Engineer: The target is a bacterial rhodanese, with this sequence: MEILTSKQMVALAKQDIQEVDVNKANEMIKDSKTLIVDVREPGEFAEGHIAGAVNVPRGVLEFKLDPENSKELEHLQKKDLPMLVYCRSGSRSALAVQSIQKLGYSLAVSMIGGMEQWSKDGLPATCK

The starting nanobody, numbered sequentially along its chain, is: EVQLVESGGGLVQAGGSLRLSCVASGITSSDLNMAWYRQPPGNERDWVATILLDLEFYADSVKGRFTVSRDNAKNTLYLQMNSLEPEDTATYYCWDARRRIWGQGTLVTVSS

Predicted starting complex, target first:
């Protein structure tokens, strides 16, 4: 079994997924049907996030998005809608998208640079 | 009011190619998220491909063989189908994700 670093795991995940930069992500979310998932921890989310995002921490994501396991987030379980998945810097969200594609979320994309790049570029955020 | 009309289906031999068109008519023409689905005889409707902005998504069964594209000036979504197999036989439907509407479908039959 080959032992990988976390950086190598993320790089492999990025080969399996589609990614968007923050400008493309901002365009995607102008469509009110685009689902937005923040996979950071609740404390990170509370300090500022993309308007309309739902916080689903990486550690529970697959269970919250599996309708066989949970009905709590039924509004996010729309596999025919695009889903923007982001974290702080793009690493957790790349792993997240790789994982949930196996649950049928084929239209999920990871945001390159995460909330850090979003904020650096001056794009709007909310604490609500 | 948006209406979707598919065309381009027909009978083709295995290994052949077809190009499907889906013309969108109605109020708005600049939809960002449109898709192709197909319903094989006696089966459920299966996702084939989606175009979102300039991003293209494909089901594993068609990846490398099918190409989705869009001509915004003509309000037309295309599906180029190459290397067709008998398993691709289905009625193909265009889908507008924002409005959640289907076209009427166009039948593709791939003979061996």
């Amino acid at each position: 079994m080959e032992i990988l670093t976390s950086k190598q795991m993320v790089a492999l995940a990025k080969q399996d997924i589609q990614e968007v930069d923050v400008n493309k992500a901002n365009e995607m979310i102008k469509d009110s049907k685009t689902l937005i998932v923040d996979v950071r921890e609740p404390g990170e989310f509370a300090e500022g996030h993309i308007a309309g995002a739902v916080n689903v921490p990486r550690g529970v994501l697959e269970f919250k998005l599996d309708p066989e396991n949970s009905k709590e987030l039924e509004h996010l379980q729309k596999k025919d809608l695009p889903m923007l998945v982001y974290c702080r810097s793009g690493s957790r969200s790349a792993l997240a998208v790789q994982s949930i594609q196996k649950l049928g979320y084929s239209l999920a994309v990871s945001m390159i640079g995460g909330m850090e790049q979003w904020s650096k570029d001056g794009l709007p955020a909310t604490c609500k | 009011e948006v209406q979707l009309v598919e065309s381009g289906g027909g009978l083709v031999q295995a290994g052949g190619s077809l190009r499907l068109s889906c013309v969108a008519s109605g109020i708005t023409s600049s939809d960002l998220n449109m898709a192709w689905y197909r319903q094989p005889p006696g089966n459920e409707r299966d996702w084939v491909a989606t175009i979102l902005l300039d991003l293209e998504f494909y089901a594993d069964s068609v990846k490398g063989r099918f190409t989705v594209s869009r001509d915004n000036a003509k309000n037309t979504l295309y599906l180029q189908m190459n290397s067709l197999e008998p398993e691709d036989t289905a009625t193909y439907y265009c889908w507008d994700a924002r409005r959640r509407i289907w076209g009427q479908g166009t039948l593709v039959t791939v003979s061996s």

Analyst: Every structure and outcome here is a computed prediction, with no lab measurement behind it.

Engineer: The first round is N33D. The binder's Asn33, in CDR1, rests against the target's Pro82. How does aspartate do?

Analyst: It ranks lower than the starting design, and no reliable binding pose emerges. The target's Asp31 and Asp80 are nearby, so the added negative charge may be repelled.

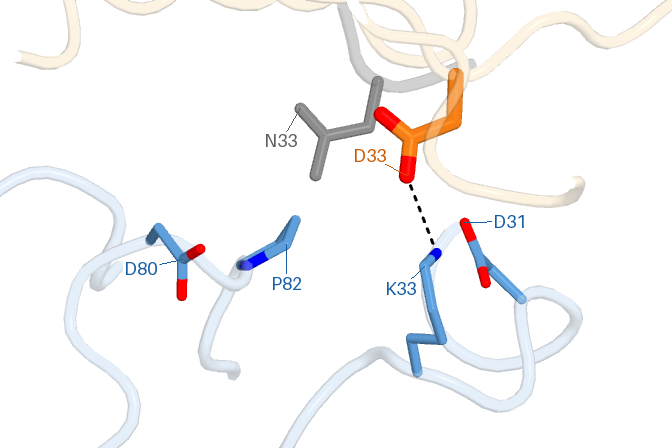
N33D beside the target's Asp31, Lys33, Asp80 and Pro82, with the old side chain in gray, the new one in orange and target residues in blue. Only one of the repeated predictions is pictured each time, with dashes for its possible hydrogen bonds; the text follows the consensus of the predictions, so the two can differ.

Engineer: What about N33G, which removes that side chain from Pro82 altogether?

Analyst: Another predicted loss, with the pose uncertain. Glycine adds no charge, so the asparagine itself probably contributes, through contact or by holding the loop's shape.

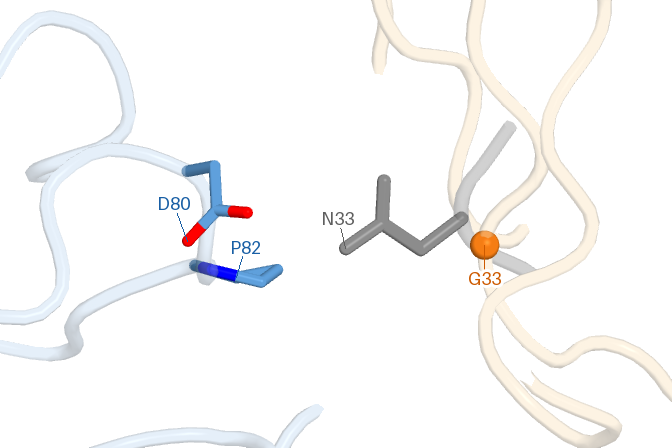
N33G with the target's Asp80 and Pro82.

Engineer: In CDR2, Leu53 lies against Lys24 and Met28 on a target helix. What does L53V do?

Analyst: It is expected to hurt, and the binder has no clear placement. Valine is hydrophobic but shorter, which may weaken the packing in this particular design.

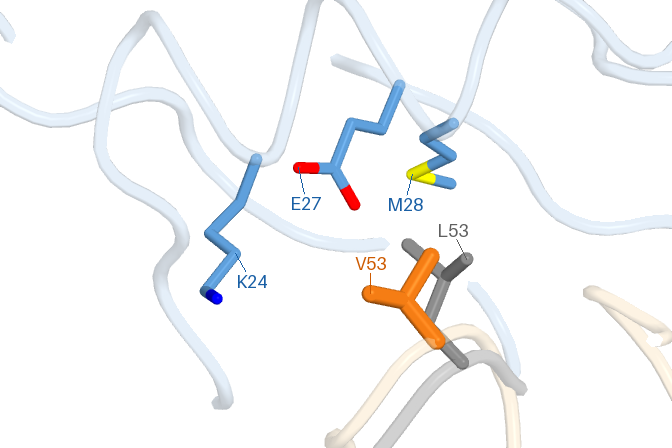
L53V with the target's Lys24, Glu27 and Met28.

Engineer: Next is E56T. The binder's Glu56 makes a backbone hydrogen bond to the target's Gln18.

Analyst: The variant ranks lower and lacks a dependable pose. A backbone bond could survive a side-chain swap, so the contacts don't explain this.

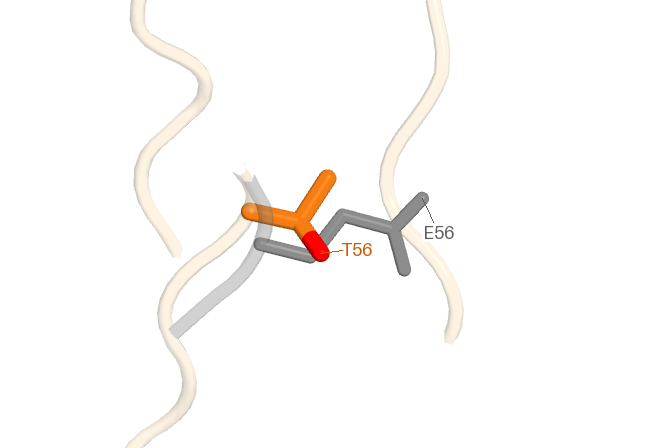
E56T, with no target residue near enough to be drawn.

Engineer: The binder's Phe57, also in CDR2, covers the target's Gln18, Leu107 and Val109. How does F57T fare?

Analyst: The prediction is a loss, with no settled pose. A small, partly polar threonine probably cannot cover that largely hydrophobic patch as a phenyl ring does.

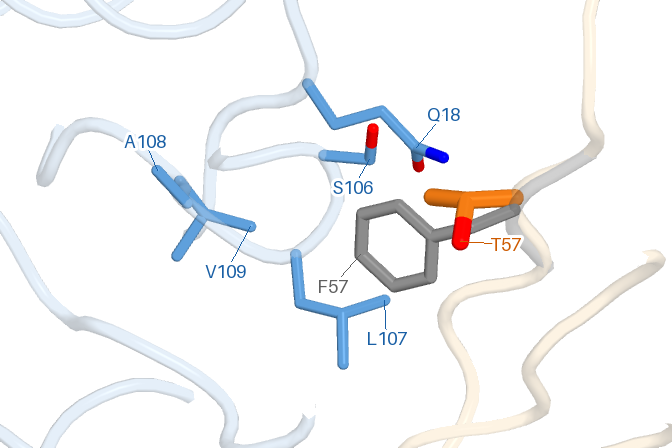
F57T laid onto the earlier design's pose, with the target's Gln18, Ser106, Leu107 and Val109.

Engineer: And L55S? The binder's Leu55 only grazes the target's Gln18, Val20 and Val109.

Analyst: Serine is expected to hurt, leaving the binding mode unresolved. Even light contact from leucine may help shield the two valines from water, which serine would do poorly.

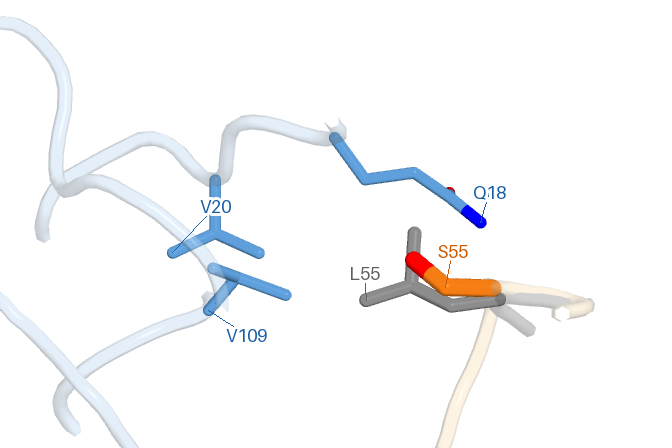
L55S laid onto the earlier design's pose, with the target's Gln18, Val20 and Val109.

Engineer: F57L puts another hydrophobic residue where the ring meets Gln18, Leu107 and Val109. What happens?

Analyst: It ranks lower, without a trustworthy pose. Hydrophobicity alone seems insufficient, and the ring's size and flat face probably matter.

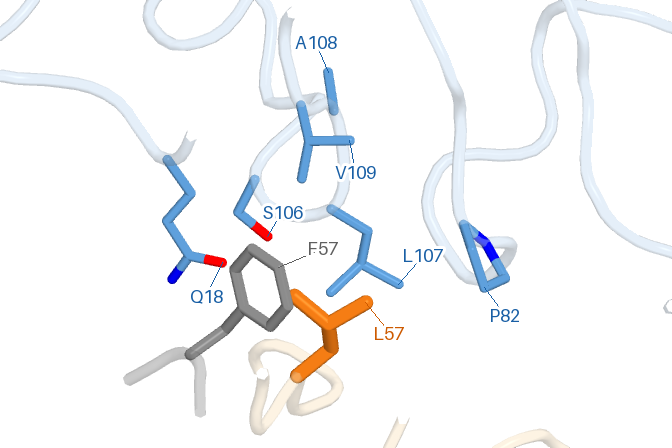
F57L with the target's Gln18, Pro82, Leu107 and Val109.

Engineer: Leu52 in CDR2 sits against the target's Met28 and Pro82. What is the outcome of L52R?

Analyst: A predicted loss, with no convincing arrangement of the two chains. Although the target's Asp31 is close, a charged group is probably costly to bury between methionine and proline.

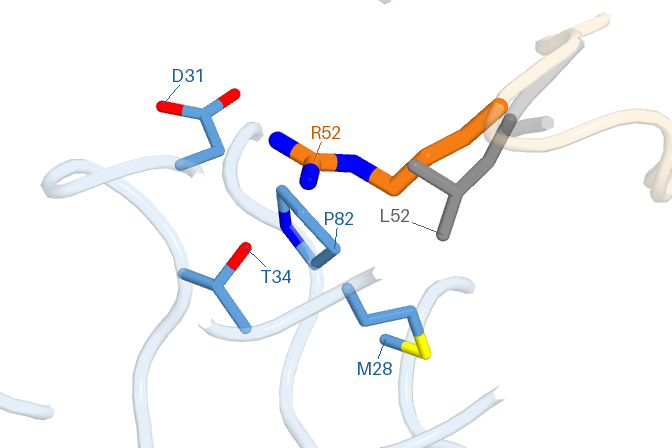
L52R laid onto the earlier design's pose, with the target's Met28, Asp31, Thr34 and Pro82.

Engineer: And L52F, at that same site by Met28 and Pro82?

Analyst: It ranks far higher and becomes the running best. Phe52 keeps both contacts and also reaches the target's Asp31. The larger ring likely fills the space more completely, and aromatic faces generally pack well against methionine and proline.

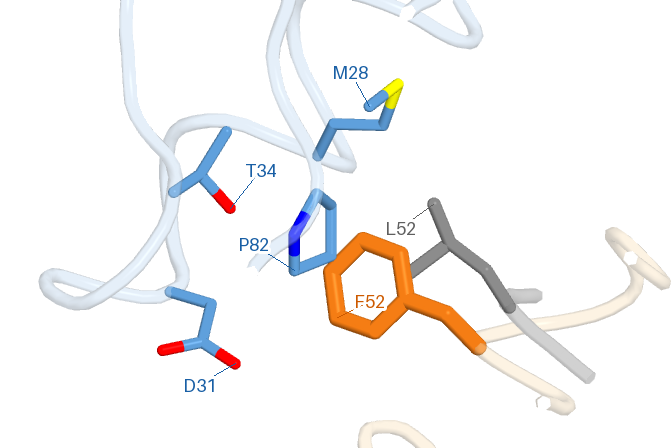
L52F with the target's Met28, Asp31, Thr34 and Pro82.

Engineer: With Phe52 carried forward, the next substitution is W95R. The binder's Trp95, in CDR3, just brushes the target's Asp80.

Analyst: It ranks far below the running best, and no firm pose is found. So faint a contact hardly explains that. Tryptophan may support the nanobody's own loops, a role that a possible charge pair with Asp80 would not replace.

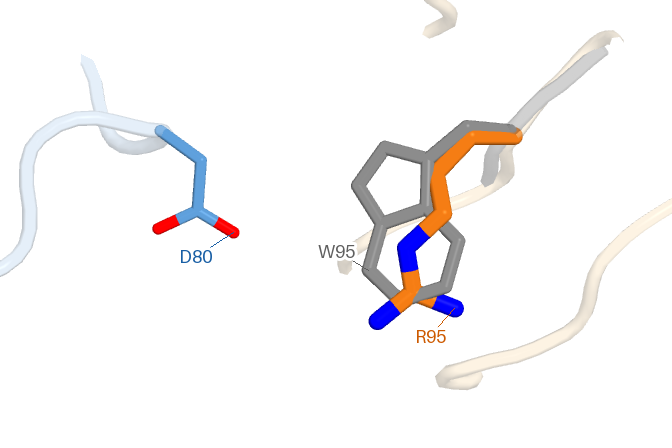
W95R laid onto the earlier design's pose, with the target's Asp80.

Engineer: In the running best, Leu53 leans on the target's Glu27 and Met28. What about L53N?

Analyst: That is a large predicted loss, with the placement in doubt. Asparagine is close to leucine in size but polar, which suggests that the surface by Met28 needs a nonpolar partner.

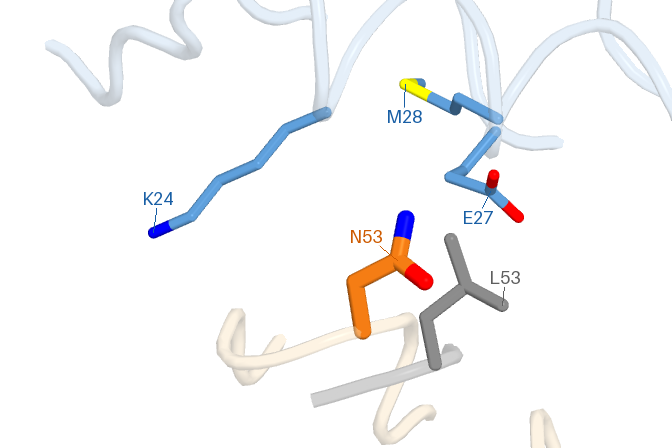
L53N with the target's Lys24, Glu27 and Met28.

Engineer: Its neighbour Asp54 forms a salt bridge with the target's Lys24. How does D54L rank?

Analyst: Far lower, and without a credible pose. Leucine cannot pair with lysine, and it also removes a residue well suited to tight turns. Either could contribute.

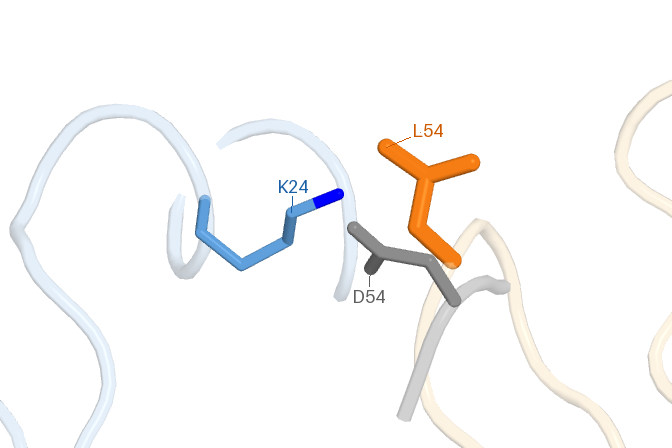
D54L with the target's Lys24.

Engineer: F57Y adds a hydroxyl to the ring over Gln18, Leu107 and Val109. What follows?

Analyst: It is expected to hurt badly, and the pose becomes unreliable. The hydroxyl may lack room or a hydrogen-bond partner. Together with the threonine and leucine results, this points to a site closely fitted to phenylalanine.

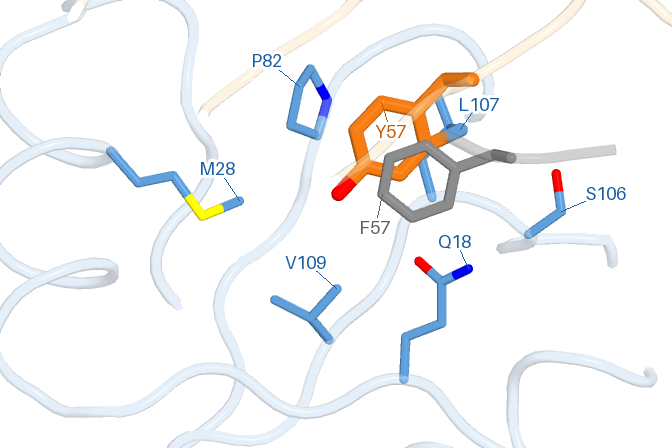
F57Y with the target's Gln18, Met28, Pro82, Leu107 and Val109.

Engineer: L53V comes up again, now with Phe52 next door and Leu53 touching Glu27 and Met28. How does it compare?

Analyst: It ranks about level, so the running best keeps leucine. Val53 contacts the target's Lys24, Glu27 and Met28, with a backbone hydrogen bond to Lys24. The binder's Asp54 loses its salt bridge to Lys24, while its Arg98 gains one to the target's Asp31.

These changes may offset each other, and they suggest that the lost bridge is not the whole story for D54L. Since valine was a loss earlier, Phe52 may be anchoring the loop enough to tolerate a shorter hydrophobic neighbour.

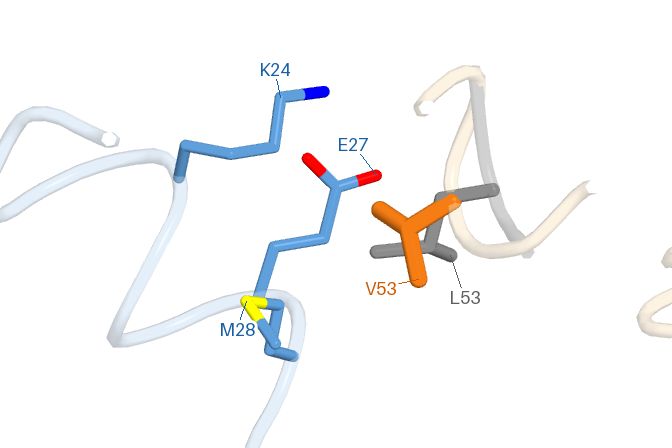
L53V with the target's Lys24, Glu27 and Met28.

Engineer: Ala97 in CDR3 has no lasting contact with the target. What does A97L do?

Analyst: It is expected to help, and it joins Phe52 in the running best. Leu97 lightly touches the target's Lys33, Asp80 and Pro82. The longer side chain may extend the interface onto loops that alanine cannot reach, though such slight contacts make that tentative.

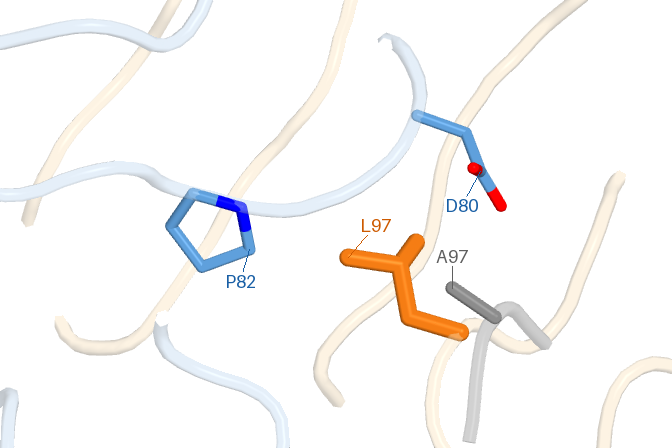
A97L with the target's Asp80 and Pro82.

Engineer: The binder's Leu55 now nestles against the target's Val20 and Met28. How about L55H?

Analyst: The predicted loss is large, and no well-defined pose remains. Histidine has bulk but is polar, so, like serine, it is probably a poor match for this hydrophobic surface.

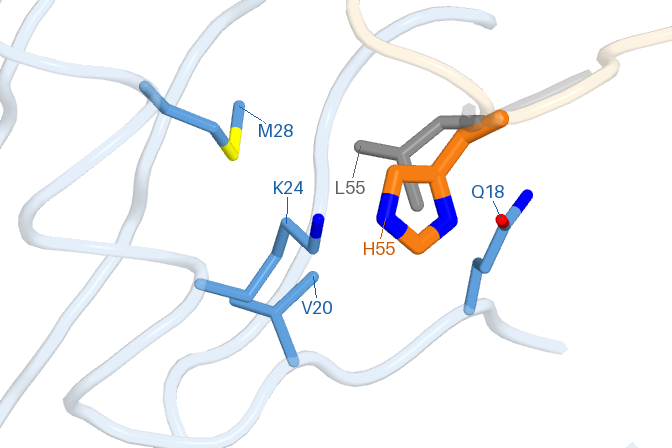
L55H laid onto the earlier design's pose, with the target's Gln18, Val20, Lys24 and Met28.

Engineer: Arg100 in CDR3 forms a salt bridge with the target's Asp80. What happens when R100E reverses its charge?

Analyst: It ranks higher and becomes the running best. Glu100 pairs with the target's Lys33 instead. The binder's Leu97 now packs against the target's Lys33 and Leu81, and the binder's Asn33 gains a hydrogen bond to the target's Asp31. The target offers both charges here, and switching partners plausibly seats CDR3 more snugly.

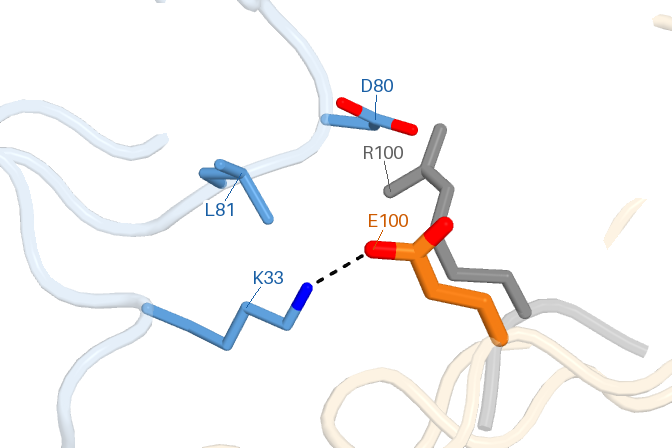
R100E with the target's Lys33, Asp80 and Leu81.

Engineer: Which design is best overall?

Analyst: The one carrying L52F/A97L/R100E, which ranks far above the start and has a confidently predicted interface. Its sequence is: EVQLVESGGGLVQAGGSLRLSCVASGITSSDLNMAWYRQPPGNERDWVATIFLDLEFYADSVKGRFTVSRDNAKNTLYLQMNSLEPEDTATYYCWDLRREIWGQGTLVTVSS

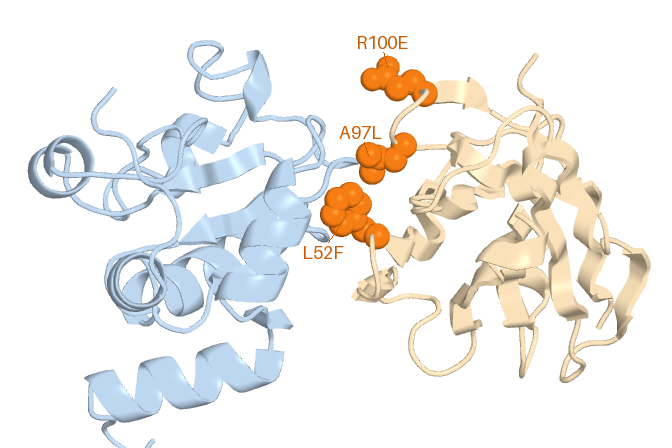
The whole final complex, with the target in pale blue, the binder in pale orange and the side chains that differ from the start as orange spheres.

Engineer: So what does this target want from a binder?

Analyst: The predictions favor a hydrophobic core built from CDR2. That means phenylalanine at 52 against the target's Met28 and Pro82, and phenylalanine at 57 over its Leu107 and Val109. Leucines at 53 and 55 flank the target's Met28, with valine tolerated at 53 once Phe52 is present. The binder's Trp47 and Thr50 also meet the target's Leu107, though neither is varied. In CDR3, leucine at 97 adds packing against the target's Lys33, Leu81 and Pro82.

Around that core, the predictions favor matched polar partners. The binder's Asp54 pairs with the target's Lys24, its Glu100 with the target's Lys33, and its Asn33 and Arg98 with the target's Asp31. They also favor keeping the binder's Glu56 and Trp95, for reasons the contacts leave unclear.

They disfavor arginine at 52, polar side chains at 53 or 55, leucine at 54, and aspartate or glycine at 33. At 57, both a smaller side chain and an added hydroxyl are expected to hurt.